# Tuning a minibinder against dephospho-CoA kinase

The surface covered by this binder was a beta strand with exposed backbone, flanked by loops, helices and a small hydrophobic patch. It belongs to dephospho-CoA kinase from a Rhodospirillaceae bacterium, the enzyme that completes coenzyme A synthesis.

Target sequence: MLIVGLTGSIGMGKTKAANMFRTMGLPVFDSDAFVHELMETNTKVISLIRRVFPGAVNSVGINRRVLGQIVFKNRDALQNLEAILHPLVRMRQAKFLRSAKLRFSKIAVLDVPLLYESRTDEKCDIVIVMTAPRFIQKQRVMARSGMTEERFCSILMNQLSDQEKRKRADYVVQTGGCIHNTHTALKQIIYEIKYLPSKKWCPGW

Starting minibinder, 80 residues: DIFPEPENLEELAEILKKYFEENRPGFEGLFDPEENTLYAFMIAYPKEEARKNPPVREFKQEDKTLEEIYREVLRYVKEL

Predicted starting complex, target first:
């Protein structure tokens, strides 16, 4: 089973690409949705985050807006948060891949915003980077509620650059233009890679 | 390749977008009206193609004629 890593910087259209893969019938694991679930429901995760980031946790639970503010300006804080979450995300990704293999899927997609930063790229057969021109990225990000230029720049500075992601990727796909062109390009990539040898999947992934 | 004599960079961008759809379906054009900048790019590429030419090119009018920009864009897409 071929493992495809899907990634891209904030505002680069990764979510649309993930949905396009779902419409093609490919199994897609949404790593962000799982992290969101962990922070809402996992008492051990909430307890660890309370210890490391006491200002981000109140009587109701984790305040993700406050936690986001703590980590967006501080690379060490982001690394500490990832250290809590990453082992659990990796276990769930492995469970997803086992399930996809048992269903005879030829291709499974891992949707991972921090694919390179977590070194999850090393565990994928193919990496696809979604990208867009900077002015399109800025327009998309600045349209988000509560976003500021300062916060946007801090997010970009604390992650691997778009240029560096593109250099490491096996395929780069633009989302800045027509959505139909993006969809056609992703279909063509899937057609090209479906016969490639699978090297990364194993029961102990 | 006959120069289409657009009135401005935005009109040139629309003409080039149609040219890409008809002649170079692997390419797309965008126009940023705030910066008065034309972008031309490959929609998708493998790692090896990124080494030949920049996957995204910016074209600003500055001290160039619209015909000079048109010829530069065509050169860029024909080299890829």
């Amino acid at each position: 089973m071929l493992i495809v890593g899907l990634t891209g910087s904030i505002g680069m259209g990764k979510t649309k690409a993930a949905n396009m893969f779902r419409t093609m019938g490919l199994p897609v694991f949404d790593s962000d949705a799982f992290v969101h679930e962990l922070m809402e429901t996992n008492t051990k995760v909430i307890s660890l985050i309370r210890r490391v980031f006491p200002g981000a946790v109140n009587s109701v639970g984790i305040n993700r807006r406050v936690l986001g503010q703590i980590v967006f300006k501080n690379r060490d804080a982001l690394q500490n948060l990832e250290a809590i979450l990453h082992p659990l995300v990796r276990m769930r990704q492995a469970k997803f891949l086992r399930s996809a293999k048992l269903r005879f899927s030829k291709i499974a997609v891992l949707d991972v915003p921090l694919l390179y930063e977590s070194r999850t790229d090393e565990k994928c057969d193919i990496v696809i980077v979604m990208t867009a021109p900077r002015f399109i990225q800025k327009q998309r990000v600045m349209a988000r509620s509560g976003m500021t230029e300062e916060r946007f720049c801090s997010i970009l500075m604390n992650q691997l650059s778009d240029q560096e992601k593109r250099k490491r990727a096996d395929y780069v796909v633009q989302t800045g233009g027509c959505i139909h062109n993006t969809h056609t390009a992703l279909k063509q990539i899937i057609y090209e890679i479906k016969y490639l040898p699978s090297k990364k999947w194993c029961p102990g992934w | 390749d006959i120069f289409p004599e657009p009135e401005n960079l935005e009109e040139l961008a629309e003409i080039l977008k149609k040219y890409f759809e008809e002649n170079r379906p692997g390419f797309e054009g965008l126009f940023d009206p705030e910066e008065n900048t034309l972008y031309a790019f490959m929609i998708a590429y493998p790692k090896e193609e990124a080494r030949k030419n920049p996957p995204v090119r910016e074209f600003k009018q500055e001290d160039k004629t619209l015909e000079e920009i048109y010829r530069e864009v065509l050169r860029y897409v024909k080299e890829l």

All structures and outcomes here were computed by a model, and experiments might tell a different story.

At the start, the binder's Ile43, Tyr45 and Lys47 made backbone-to-backbone hydrogen bonds with the target's Gln174, Val172 and Asp170, respectively. Nearby, binder residues Leu30, Asp32 and Tyr39 covered the patch around target Pro133 and Phe135. Each trial mutated the running best, and its mutations were carried forward only if it ranked better.

Trial 1. Ile43Val trimmed a binder loop residue that bonded to the backbone of target Gln174 and rested against Asn181. The variant ranked about the same, so the starting design stayed. Valine kept both interactions, suggesting that isoleucine's extra carbon contributed little.

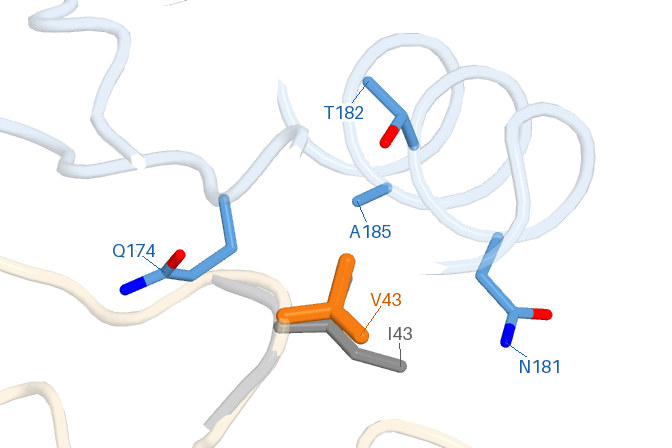
Ile43Val beside target Gln174, Asn181, Thr182 and Ala185, with the old side chain gray, the new one orange and target residues blue. Throughout, dashed lines are the polar contacts of just the one model drawn; the description keeps to bonds found in a majority of the models.

Trial 2. Phe41Leu and Tyr45Phe altered aromatic residues in the binder's second and third strands, which lay against target Gln174 and Val172, respectively. The pair ranked far worse. The model could not place the binder reliably, leaving no contacts to inspect. Losing the ring at 41, the hydroxyl at 45, or both may have been responsible.

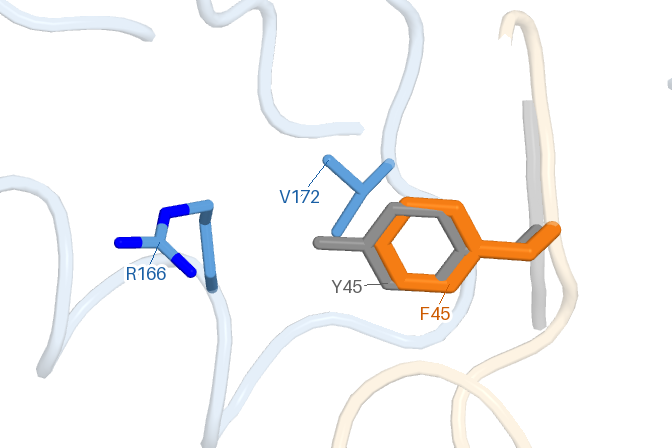
Tyr45Phe near target Arg166 and Val172.

Trial 3. Tyr39Arg replaced a second-strand ring that covered target Pro133 and Phe135, while Tyr45Ala removed the ring beside Val172. By the model, this variant was much less likely to bind, and no dependable complex emerged. Both mutations gave up aromatic surface suited to nonpolar neighbors, a plausible cost, although neither was tested alone.

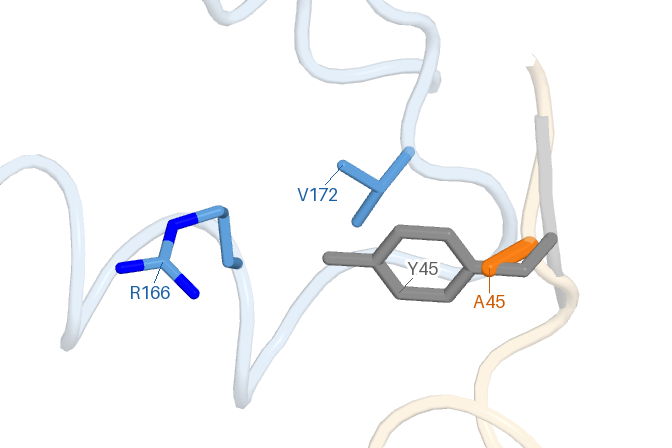
Tyr45Ala with target Arg166 and Val172.

Trial 4. Pro46Tyr changed the third-strand proline that leaned on target Tyr171. It underperformed badly in silico, with the binder's position left uncertain. Proline restricts the backbone and often sits well against aromatic rings, so it may have both fitted Tyr171 and aligned the hydrogen bonds on either side.

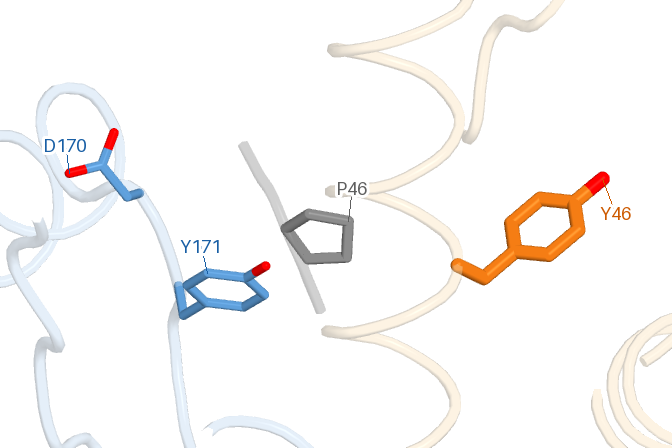
Pro46Tyr, laid onto the earlier design's pose, near target Asp170 and Tyr171.

Trial 5. Tyr45Leu put an aliphatic side chain where tyrosine had touched target Val172 and bonded to its backbone. The result was expected to be a weaker binder. The hydrogen bond survived, but the packing against Val172 vanished, as did the contacts of binder Ala44 and Pro46 with target Val173 and Tyr171. New contacts from binder Lys47 and Pro55 to target Asp170 and Arg166 apparently could not offset a looser fit along the strand.

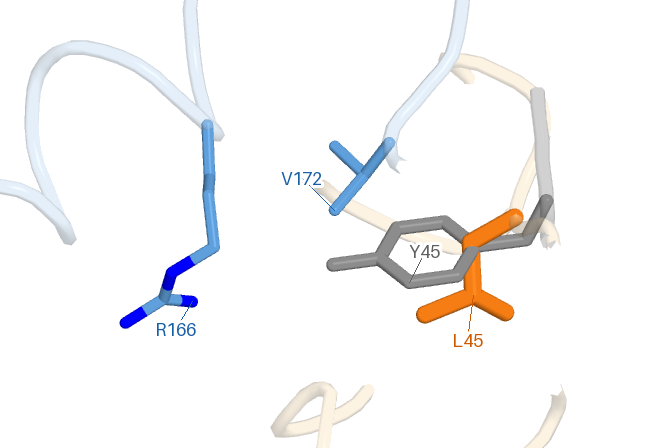
Tyr45Leu alongside target Arg166 and Val172.

Trial 6. Met42Gly removed a second-strand side chain that grazed target Gln174, and Pro55Lys changed a loop residue with no consistent target contact. Together they ranked far worse and yielded no trustworthy binding arrangement. Such sparse contacts did not explain the loss, though both mutations add backbone flexibility and might have loosened the binder's fold.

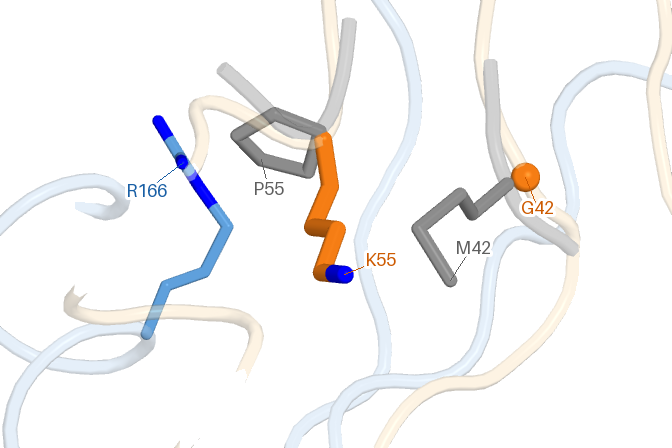
Met42Gly and Pro55Lys, shown with target Arg166.

Trial 7. Leu30Tyr enlarged a first-strand residue nestled against target Pro133 and Gly176. This was expected to reduce affinity sharply. The model found no convincing fit, perhaps because a long, rigid ring with a polar tip could not occupy leucine's space.

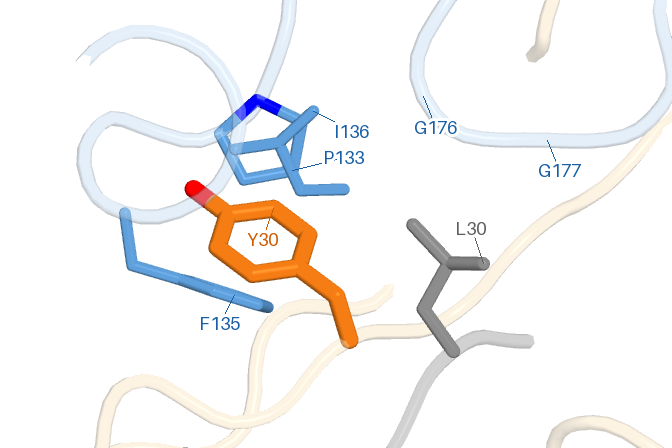
Leu30Tyr among target Pro133, Phe135, Ile136, Gly176 and Gly177.

Trial 8. Glu28Asp shortened a first-strand residue that touched target Gly177 and Cys178 and hydrogen-bonded to Asn181 and the Cys178 backbone. It ranked better and became the running best. Aspartate kept those hydrogen bonds while shedding the packing contacts, and binder Lys47 now also rested against target Asp170. A shorter side chain has less freedom to lose on binding, which may have made the same bonds cheaper to form.

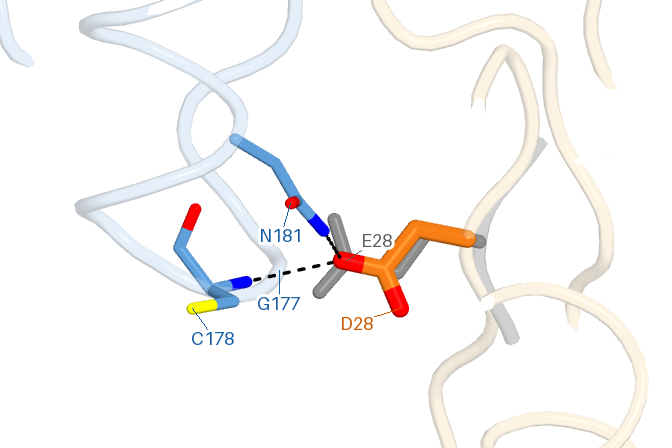
Glu28Asp next to target Gly177, Cys178 and Asn181.

Trial 9. Tyr45Ile and Pro46Arg replaced the third-strand neighbors facing target Val172 and Tyr171. A much weaker binder was predicted, with no reliable placement. This echoed the single mutations at both positions, suggesting that a branched side chain and a flexible, charged one were poor substitutes for the two rings.

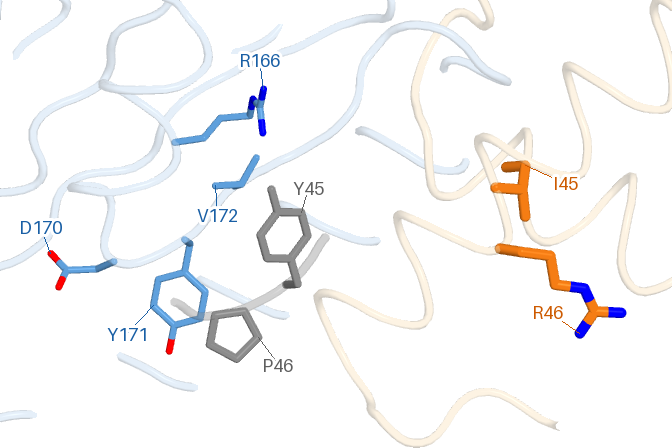
Tyr45Ile and Pro46Arg, laid onto the earlier design's pose, with target Arg166, Asp170, Tyr171 and Val172.

Trial 10. Phe41Tyr added a hydroxyl to the ring against target Gln174, and Pro46Val replaced the proline against Tyr171. In silico, the variant greatly underperformed the running best, and its contacts could not be trusted. Valine is close to proline in size but lacks its backbone constraint, which may have mattered, though the new hydroxyl could also have been at fault.

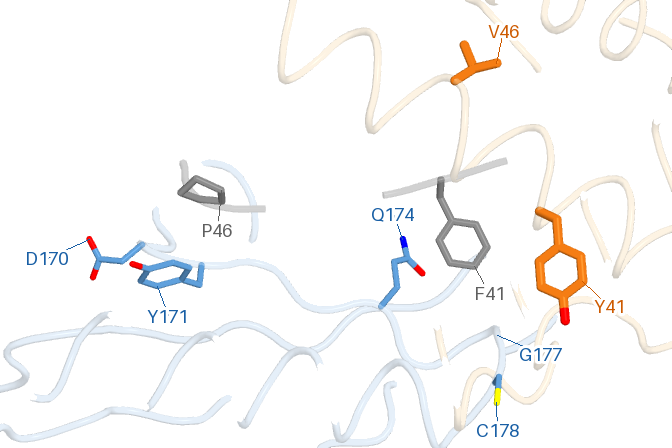
Phe41Tyr and Pro46Val, laid onto the earlier design's pose, with target Asp170, Tyr171, Gln174, Gly177 and Cys178.

Trial 11. Asp28Ile replaced the hydrogen-bonding partner of target Cys178 and Asn181, while Ile43Phe enlarged the loop residue beside Gln174 and Asn181. The model judged binding far less likely and settled on no clear complex. Isoleucine's side chain cannot hydrogen-bond, and phenylalanine may have crowded Asn181. Either could account for the result.

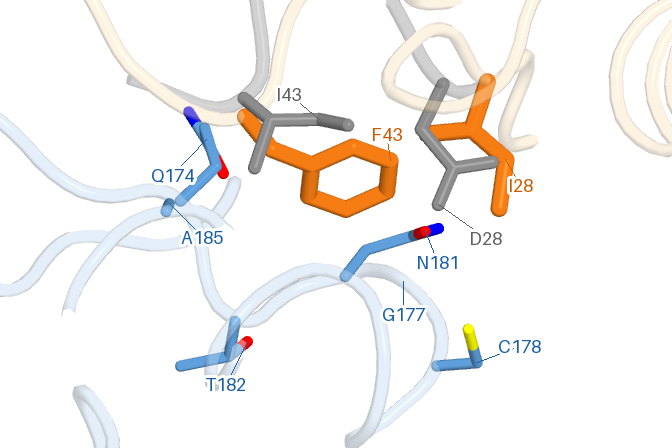
Asp28Ile and Ile43Phe near target Gln174, Gly177, Cys178 and Asn181.

Trial 12. Ile43Val returned to the site beside target Gln174 and Asn181, now with Val56Leu, at a fourth-strand position that brushed Gln174. The combination was expected to enhance affinity greatly, and both mutations joined Glu28Asp in the running best. Val43 kept the same interactions, while Leu56 lightly touched target Pro133 as well as Gln174. Leucine may have filled the interface edge better, but so small a contact change hardly explained the gain. Ile43Val had been neutral before Glu28Asp arrived, and Val56Leu was never tried alone, so the credit went to the pair.

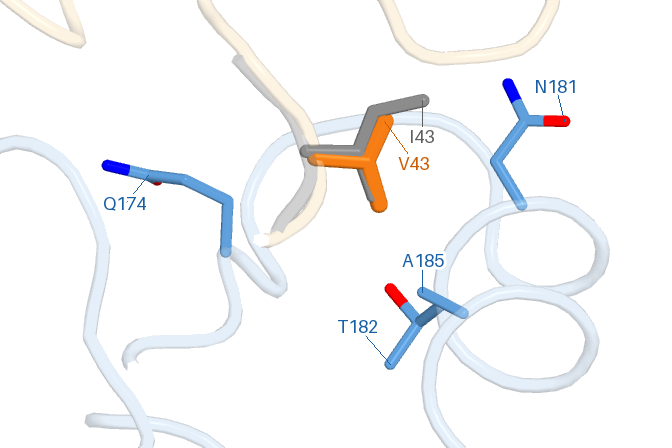
Ile43Val with target Gln174, Asn181, Thr182 and Ala185.

Trial 13. Phe27Lys and Leu30Phe changed the first strand, where Phe27 skimmed target Asn181 and Leu30 now contacted Pro133, Phe135, Ile136, Gly176 and Gly177. The variant ranked far worse and could not be positioned with confidence. As with Leu30Tyr, a ring may have been too bulky here, although putting a charge at 27 could also have disturbed the binder.

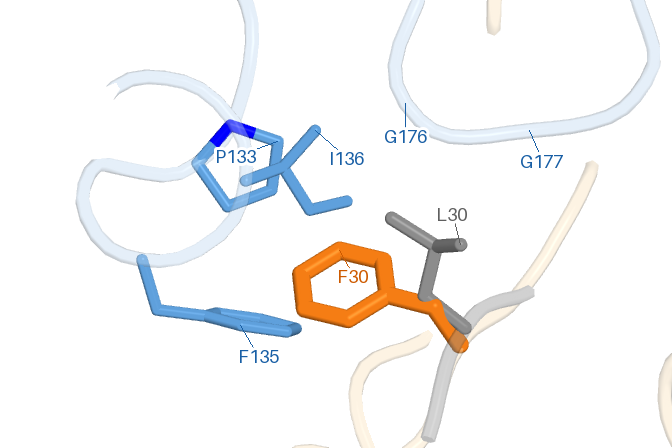
Leu30Phe among target Pro133, Phe135, Ile136, Gly176 and Gly177.

Trial 14. Glu21Lys, in the first helix, and Gly29Ala, in the first strand, altered residues with no lasting target contact. The design underperformed in silico. Neither replacement engaged the target, so the contacts offered no explanation. The charge reversal, or an added methyl between binder Asp28 and Leu30, might have acted indirectly.

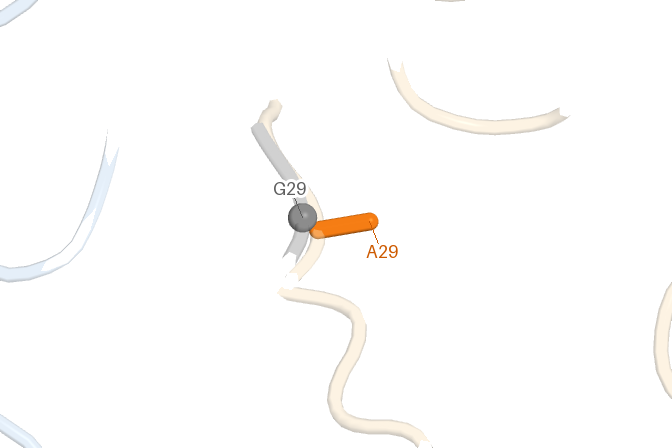
Gly29Ala, with no target residue close enough to be drawn.

Trial 15. Lys47Phe changed a second-helix residue that lay against target Asp170 and bonded to its backbone, and Leu56Phe enlarged the residue grazing Pro133 and Gln174. Predicted affinity fell steeply. Phe56 pressed against target Thr131, Ala132, Pro133 and Gln174, and binder Pro55 gained interactions with Arg166 and Gln174. However, Phe47 lost hold of the target, and binder Ala44 left Val173. The added contacts apparently did not make up for the disrupted strand pairing.

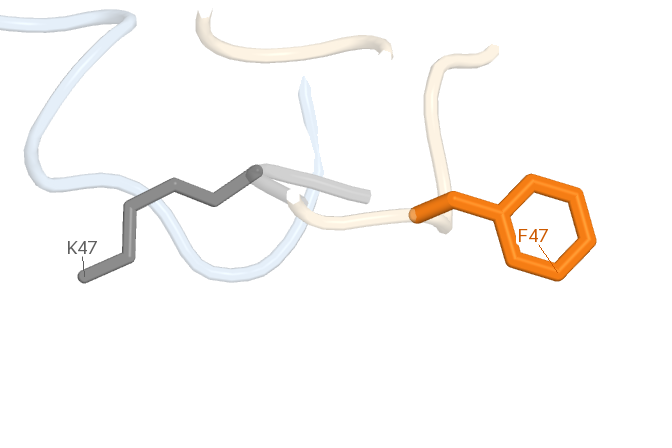
Lys47Phe, with the old binder laid onto the new pose and no target residue close enough to be drawn.

The overall best design came from trial 12. It carried Glu28Asp, Ile43Val and Val56Leu, ranked far better than the start and had a confidently predicted interface.

Final sequence: DIFPEPENLEELAEILKKYFEENRPGFDGLFDPEENTLYAFMVAYPKEEARKNPPLREFKQEDKTLEEIYREVLRYVKEL

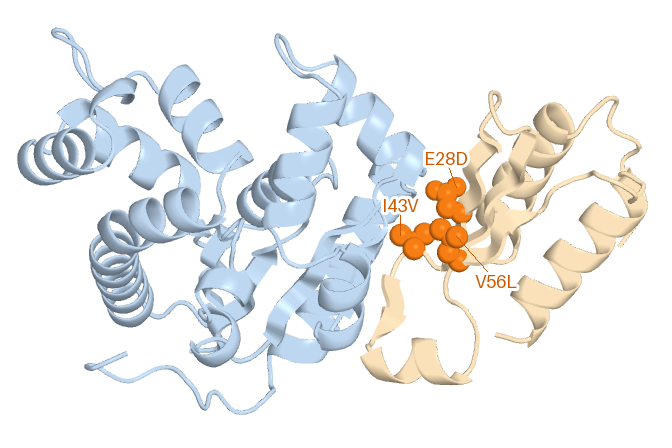
The whole final complex, with the target pale blue, the binder pale orange and the side chains that differ from the start as orange spheres.

For this target, the predictions favored a binder whose backbone at 43, 45 and 47 paired with target Gln174, Val172 and Asp170. Along that stretch, they preferred valine or isoleucine at 43, tyrosine at 45 and proline at 46, with binder Phe41 and Ala44 lying against target Gln174 and Val173. Beside it, they favored a short hydrogen-bond acceptor, aspartate, at 28 for target Cys178 and Asn181, and leucine at 30, which shared the hydrophobic patch with binder Asp32 and Tyr39. Leucine at 56 did well in combination with valine at 43.

The clearest things to avoid were tyrosine at 30 or 46 and leucine at 45, each disfavored on its own. Paired mutations also cast doubt, less directly, on a nonpolar residue at 28, glycine at 42 and phenylalanine at 30, 43, 47 or 56. Overall, the model rewarded small adjustments in side-chain length that left the strand pairing intact.